# Reshaping a nanobody against a beta-lactamase hydrolase-like protein

The target is the phosphatase-like domain-containing beta-lactamase hydrolase-like protein of a Nitrospinota bacterium.

Target sequence: MEYFELAENLVFGRQPGRKDMQTLADQGIRTLVNVRMADEEEPELPPDAEREAAHELGMNFVHIPVNAANISDELSGEIHQKLSEARKDGPVYVH

Starting nanobody, numbered sequentially along the chain: DVQLVESGGGLVQPGGSLRLSCAASESIFSNYPMAWYRQGPGEQRELVAVILGNGFALYADSVKGRFTISRDNAKNMVYLLMSNLRPEDTAVYYCNRFGGDPWGQGTQVTVSS

Here is the predicted structure of the unmutated complex.
Amino acid sequence: MEYFELAENLVFGRQPGRKDMQTLADQGIRTLVNVRMADEEEPELPPDAEREAAHELGMNFVHIPVNAANISDELSGEIHQKLSEARKDGPVYVH
Amino acid sequence: DVQLVESGGGLVQPGGSLRLSCAASESIFSNYPMAWYRQGPGEQRELVAVILGNGFALYADSVKGRFTISRDNAKNMVYLLMSNLRPEDTAVYYCNRFGGDPWGQGTQVTVSS
Repeated sequence: MEYFELAENLVFGRQPGRKDMQTLADQGIRTLVNVRMADEEEPELPPDAEREAAHELGMNFVHIPVNAANISDELSGEIHQKLSEARKDGPVYVH
Repeated sequence: DVQLVESGGGLVQPGGSLRLSCAASESIFSNYPMAWYRQGPGEQRELVAVILGNGFALYADSVKGRFTISRDNAKNMVYLLMSNLRPEDTAVYYCNRFGGDPWGQGTQVTVSS
């Protein structure tokens, strides 16, 4: 799975499909952070399915839905705080 | 077939500010992440900031709190507002979308007294 490193234990990439989830686990990703809306058209995996797949593969999962209507400094700060905590446990993949 | 043109660079004193712009030749759909990279002399190109289609932004630790990435999807523009600039921010800055578009020429930022 191709991804780009922003900082230690923080990487960014595209939305993973089911096969990609195994690849991310094999690459050593410890936490998946999904900031997409649950009702996005044509998602690879709905957030509930992504959560189940992550847990089956031994990864943590965080879902914080963001769109243009709800993004704010407060929401961004909350997400960054959760990223900071998750990075302590190992590599975090954001999509 | 999408061309990205960076602009807004220049010579600035330490502590100063610049606003970089990235213009796309064609529509960049709102679901594509956009990013700014930089490459200093003799260094590898490094990711500086990324902005998702929904407006959520992530930053490299070296620029967090000083740089702000933004996008205007209607105008096919991406911006990087750089403040409190330091000599180590000196680099050629490039914008790109996730997915491997060709690199543009970049825009030179030089921070020197």

Every structure and every gain or loss in binding is a computational prediction, unconfirmed by measurement.

## CDR2 and the target's helix

The first mutant is P33N+L52T+N54S+F56L. The binder's Pro33 and Leu52 rest on target Phe12, its Asn54 hydrogen-bonds to the backbone of target Val35 and Val66, and its Phe56 lies against Ile79 and His80 in a target helix. Predicted affinity rises, making this the current lead. Leu56 settles among target Val35, Ile71, Ser76 and Ile79, while Ser54 stays beside Val66 and Asn67. Leucine may suit this largely nonpolar spot, but no single mutation can take the credit.

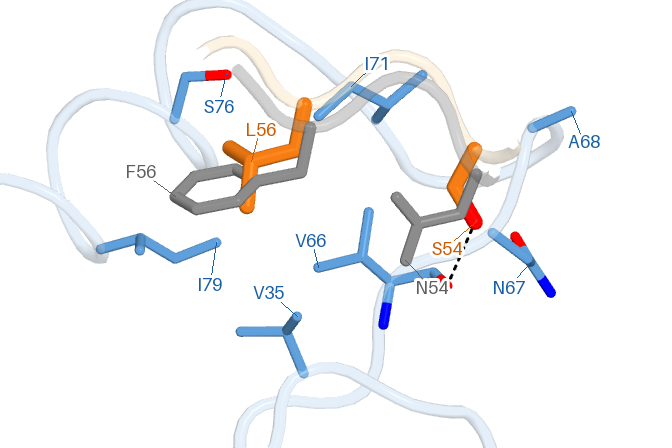
F56L and N54S near target Val35, Val66, Ile71 and Ile79, with old side chains gray, new ones orange and target residues blue. The close-ups each come from a single predicted structure, whose polar contacts are dashed; the text goes by what most predictions agree on, which may be fewer bonds.

In N33D+S54V+L58Y+F98R, all the replaced residues but Ser54 touch target Phe12; Ser54 adjoins target Val66 and Asn67. The modelled interaction gets weaker. The binder's Tyr58 reaches target His80 and Leu83, but its Asp33 has no stable partner and Arg98 gives up target Phe4 and Gly13. Losing the ring at 98 may contribute.

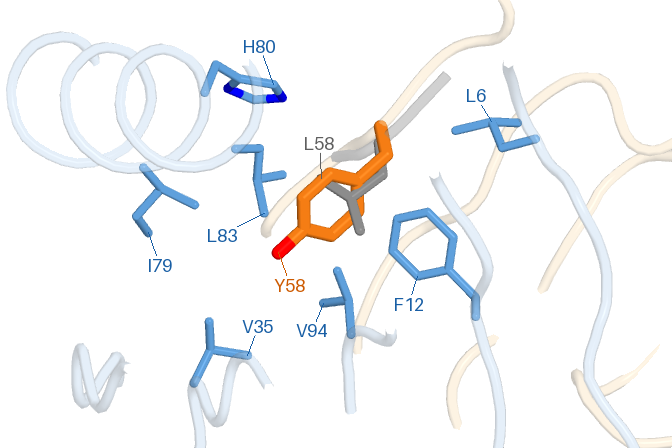
L58Y among target Leu6, Phe12, His80 and Leu83.

L58F alone changes a leucine that contacts target Leu6 and Phe12. This mutant is a far better predicted binder and becomes the current lead. Phe58 spans target Phe12, Ile79, His80 and Leu83, probably filling the hydrophobic space between strand and helix more fully. The binder's Asn31 also picks up target Arg36 and Glu40.

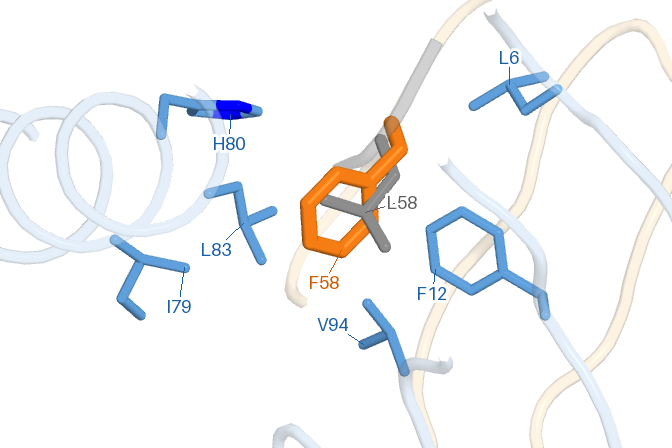
L58F with target Phe12, Ile79, His80 and Leu83.

## CDR1 and CDR3 at the target's strands

N33E+F98E replaces Asn33, which only grazes target Arg36 and His95, and Phe98, which covers target Phe4, Phe12, Gly13 and Arg14. Predicted affinity falls sharply. Glu98 forms a salt bridge with target Arg36 but leaves both phenylalanines, and the charge pair apparently cannot repay the lost aromatic packing.

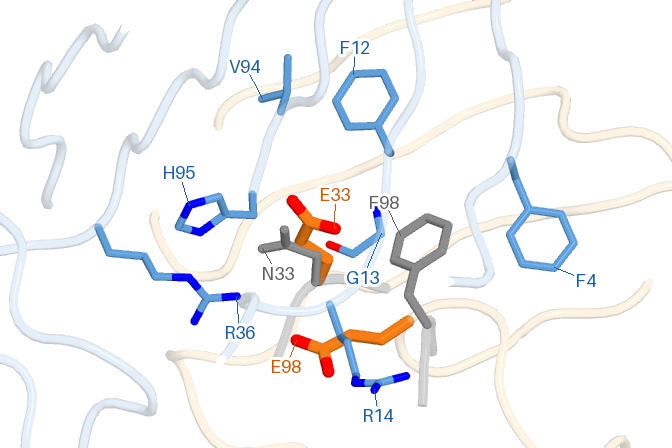
F98E and N33E near target Phe4, Phe12, Arg14 and Arg36.

N33E+F98Y changes the same two residues while keeping a ring at 98. It underperforms badly in silico. Tyr98 retains the packing and hydrogen-bonds to the backbone of target Phe4 and Phe12, and Glu33 pairs with target Arg36. However, the binder's Asn31 loses its contacts and Ser54 its hydrogen bond to target Val66, so the new bonds may come at the price of a shifted pose.

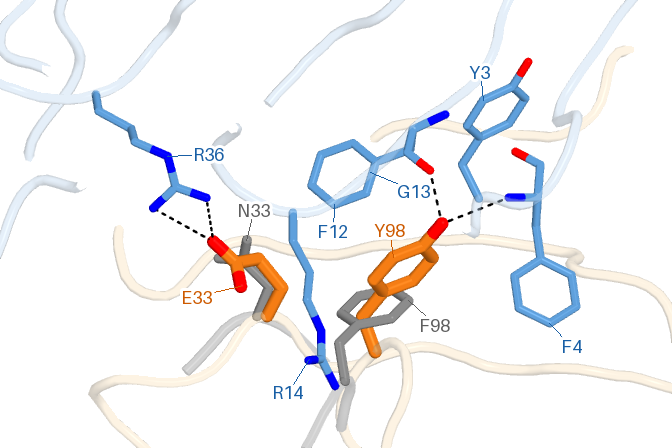
F98Y and N33E near target Phe4, Phe12 and Arg36, with the old binder laid onto the new pose.

N33Y+L56G+F58W+G99S alters the lightly engaged Asn33 and Gly99, along with Leu56 and Phe58, which both lean on the target helix. The result is a much poorer predicted binder, with no reliable bound arrangement. Glycine removes a packing side chain and tryptophan may be too bulky, though neither idea can be checked against contacts.

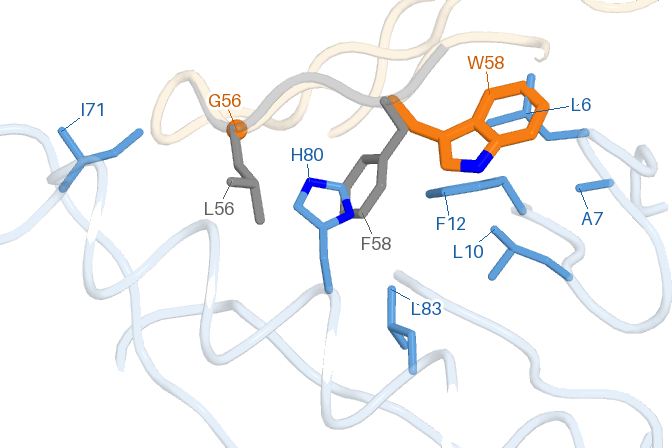
F58W and L56G, laid onto the earlier design's pose, near target Phe12, Ile71, His80 and Leu83.

## CDR2 beside the target's Val66 and Ile79

In T52S+G55R+L56D+F58Q, Thr52 and Gly55 merely brush target Val35 and Ile71, while Leu56 and Phe58 flank target Ile79. The modelled interaction gets far weaker, and the binder's placement is uncertain. Putting polar groups on a largely hydrophobic surface is a plausible cause.

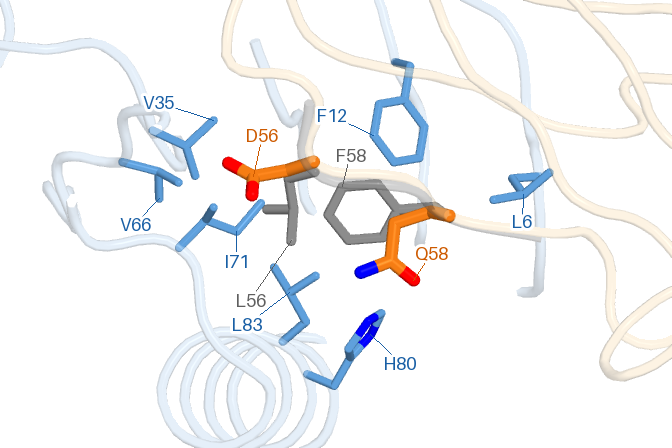
F58Q and L56D, laid onto the earlier design's pose, near target Phe12, Ile71 and Leu83.

L56I swaps the leucine on target Ser76 and Ile79 for its isomer. Predicted affinity falls steeply. Ile56 keeps those neighbors and adds target Val66 and Ile71, yet the binder loses Ser54's hydrogen bond and Asn31's contact with target Glu40. Isoleucine branches closer to the backbone, which may nudge the loop out of position.

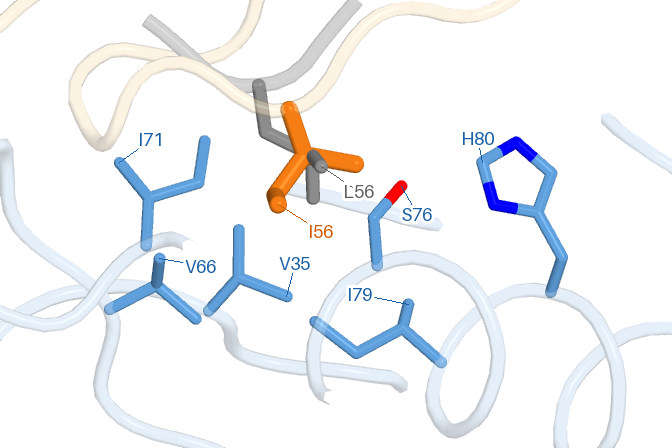
L56I among target Val66, Ile71, Ser76 and Ile79.

S54R+F58E replaces the serine bonded to target Val66 and the ring between target Phe12 and the helix. This mutant heavily underperforms in silico. Arg54 moves to target Met37 and Ala68, and Glu58 hydrogen-bonds to target His80 but abandons Ile79 and Leu83. A carboxylate is probably a poor substitute in this greasy site.

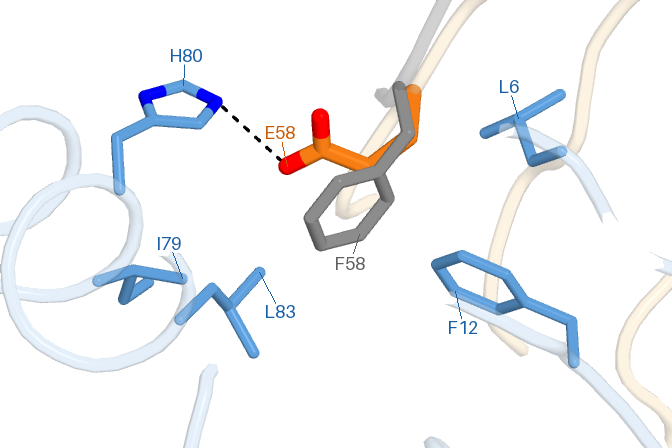
F58E beside target Phe12, Ile79, His80 and Leu83.

S54Q+L56I changes that serine again, together with the leucine on target Ser76 and Ile79. Predicted affinity falls a long way. Gln54 touches target Val66 without the hydrogen bond, and Ile56 loses target Ser76. Since L56I is costly by itself, glutamine's share is unclear.

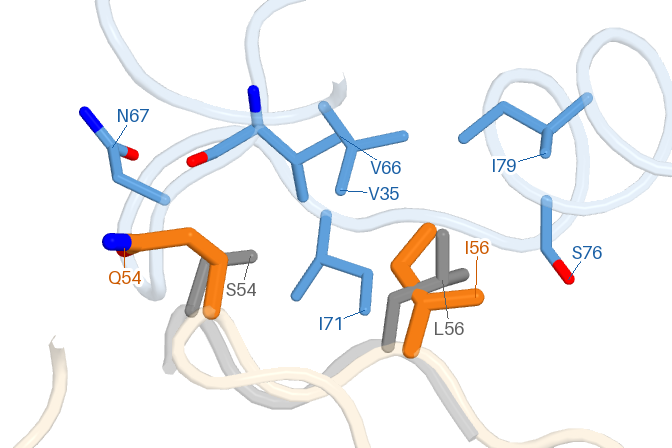
S54Q and L56I near target Val66, Asn67, Ile71 and Ile79.

## The CDR loops and the target's Arg36 and Glu40

N31H+G99D changes Asn31, whose backbone bonds to target Arg36 as it rests on Glu40, and Gly99, which skims target Arg14. The mutant outperforms the current lead in silico and replaces it. His31 keeps the backbone bond and now hydrogen-bonds to target Glu40, while Asp99 remains only loosely near target Arg14. Histidine donating to a carboxylate is the more visible explanation, but the mutations are not tested separately.

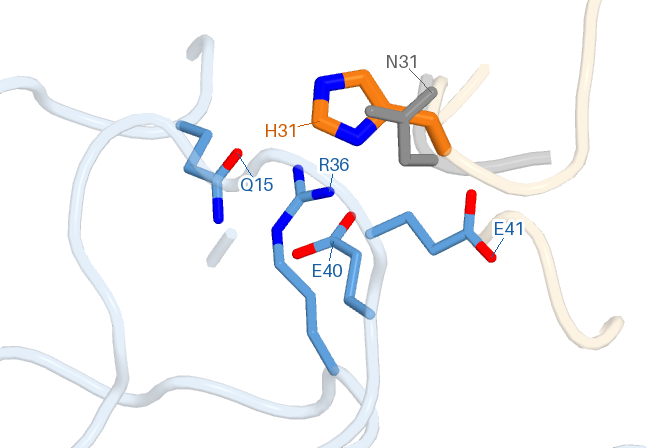
N31H beside target Arg36 and Glu40.

F58L+F98Y alters both rings on target Phe12. The modelled interaction gets much weaker. Leu58 retreats from the helix to target Leu6, Phe12 and Val94. Tyr98 again bonds to the target backbone, and again binder residue 31 loses its hold. Undoing L58F likely explains at least part of the loss.

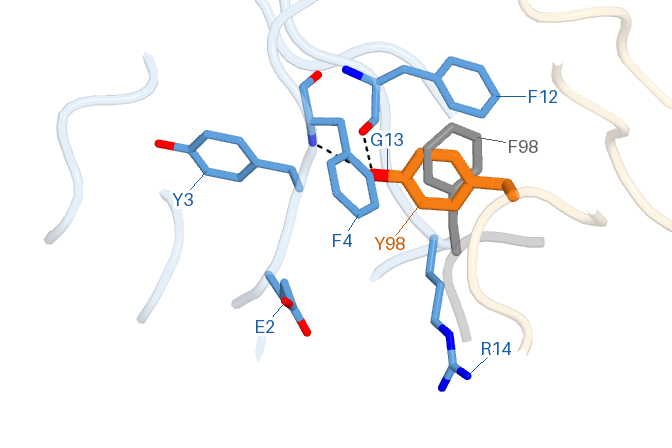
F98Y near target Phe4, Phe12 and Gly13.

Y32H changes a binder tyrosine with no lasting target contact. It gives a poorer predicted binder. His32 makes no contact either, but neighboring His31 loses its bond to target Glu40, suggesting that Tyr32 supports the loop's shape.

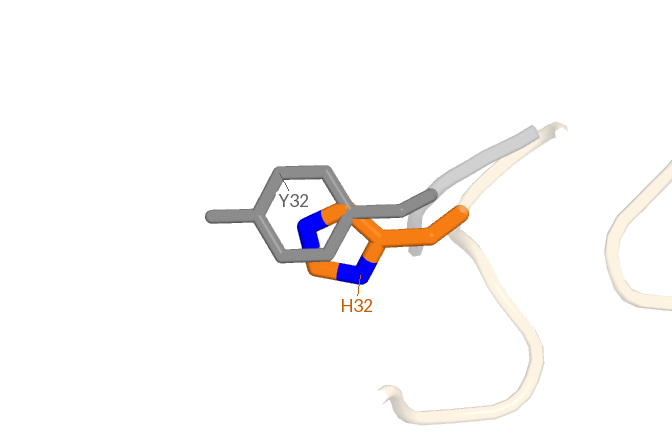
Y32H, with no target residue near enough to draw.

H31G+Y32H+N33D+G53S replaces His31, bonded to target Arg36 and Glu40, plus residues that touch the target little or not at all. Predicted affinity falls markedly. Asp33 gains a salt bridge with target Arg36, but Gly31 makes no stable contact, so CDR1 has probably lost its anchor.

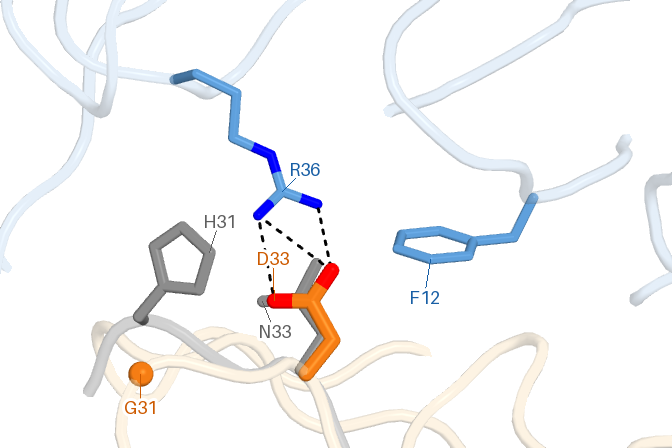
H31G and N33D near target Phe12 and Arg36, with the old binder laid onto the new pose.

D101T alters a CDR3 aspartate with no regular target partner. Predicted affinity is essentially unchanged, and the current lead stays. Thr101 is equally unengaged, which probably explains the indifference.

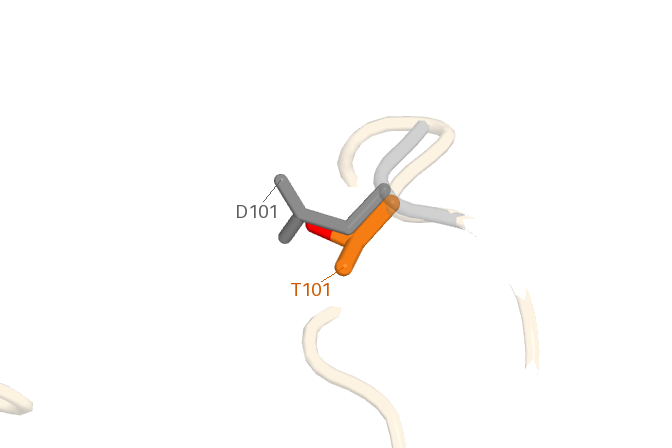
D101T, with no target residue close enough to show.

N33R+G55K+L56G+F98L changes the peripheral Asn33 and Gly55, Leu56 on the target helix, and Phe98 on target Phe4, Phe12 and Gly13. The mutant underperforms by a wide margin in silico. Arg33 pairs with target Glu40 but sits near the like-charged Arg36, and the binder's His31 loses both bonds. Gly56 leaves the helix and Leu98 leaves target Phe4, so repulsion and lost packing may both matter.

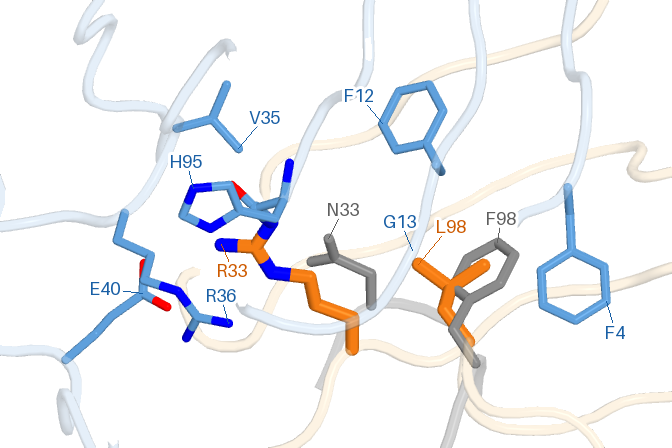
F98L and N33R near target Phe4, Phe12, Arg36 and Glu40.

## What the target wants

The best design carries N31H+P33N+L52T+N54S+F56L+L58F+G99D. It is a far better predicted binder than the start, with a confidently modelled interface.

Final sequence: DVQLVESGGGLVQPGGSLRLSCAASESIFSHYNMAWYRQGPGEQRELVAVITGSGLAFYADSVKGRFTISRDNAKNMVYLLMSNLRPEDTAVYYCNRFDGDPWGQGTQVTVSS

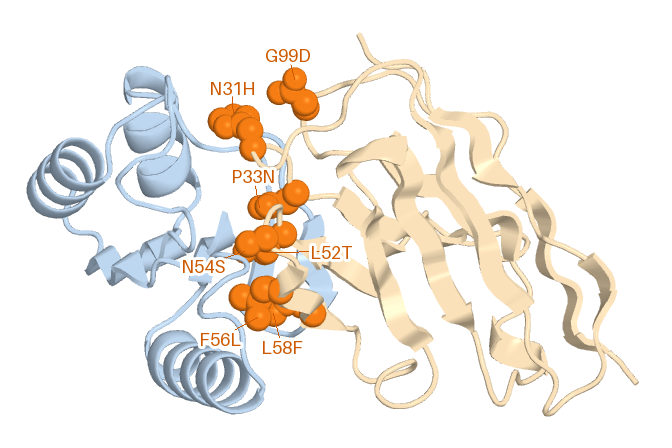
The final complex, with the target pale blue, the binder pale orange and side chains that differ from the start as orange spheres.

The predictions favor a hydrophobic center around target Phe12, built from the binder's Leu47, Val50, Phe58 and Phe98. Phenylalanine at binder position 58 has the clearest support, linking that center to target Ile79, His80 and Leu83. Position 56 does better with leucine than isoleucine. Every mutant replacing Phe98 fares worse, though always alongside other mutations.

At the edges, the predictions favor a small polar binder residue, Ser54, against the backbone of target Val66, and His31 bonded to target Arg36 and Glu40, with Tyr32 retained beside it. They argue against charged residues at binder positions 33, 56, 58 and 98, glycine at 31 or 56, and new salt bridges or hydrogen bonds that displace existing contacts.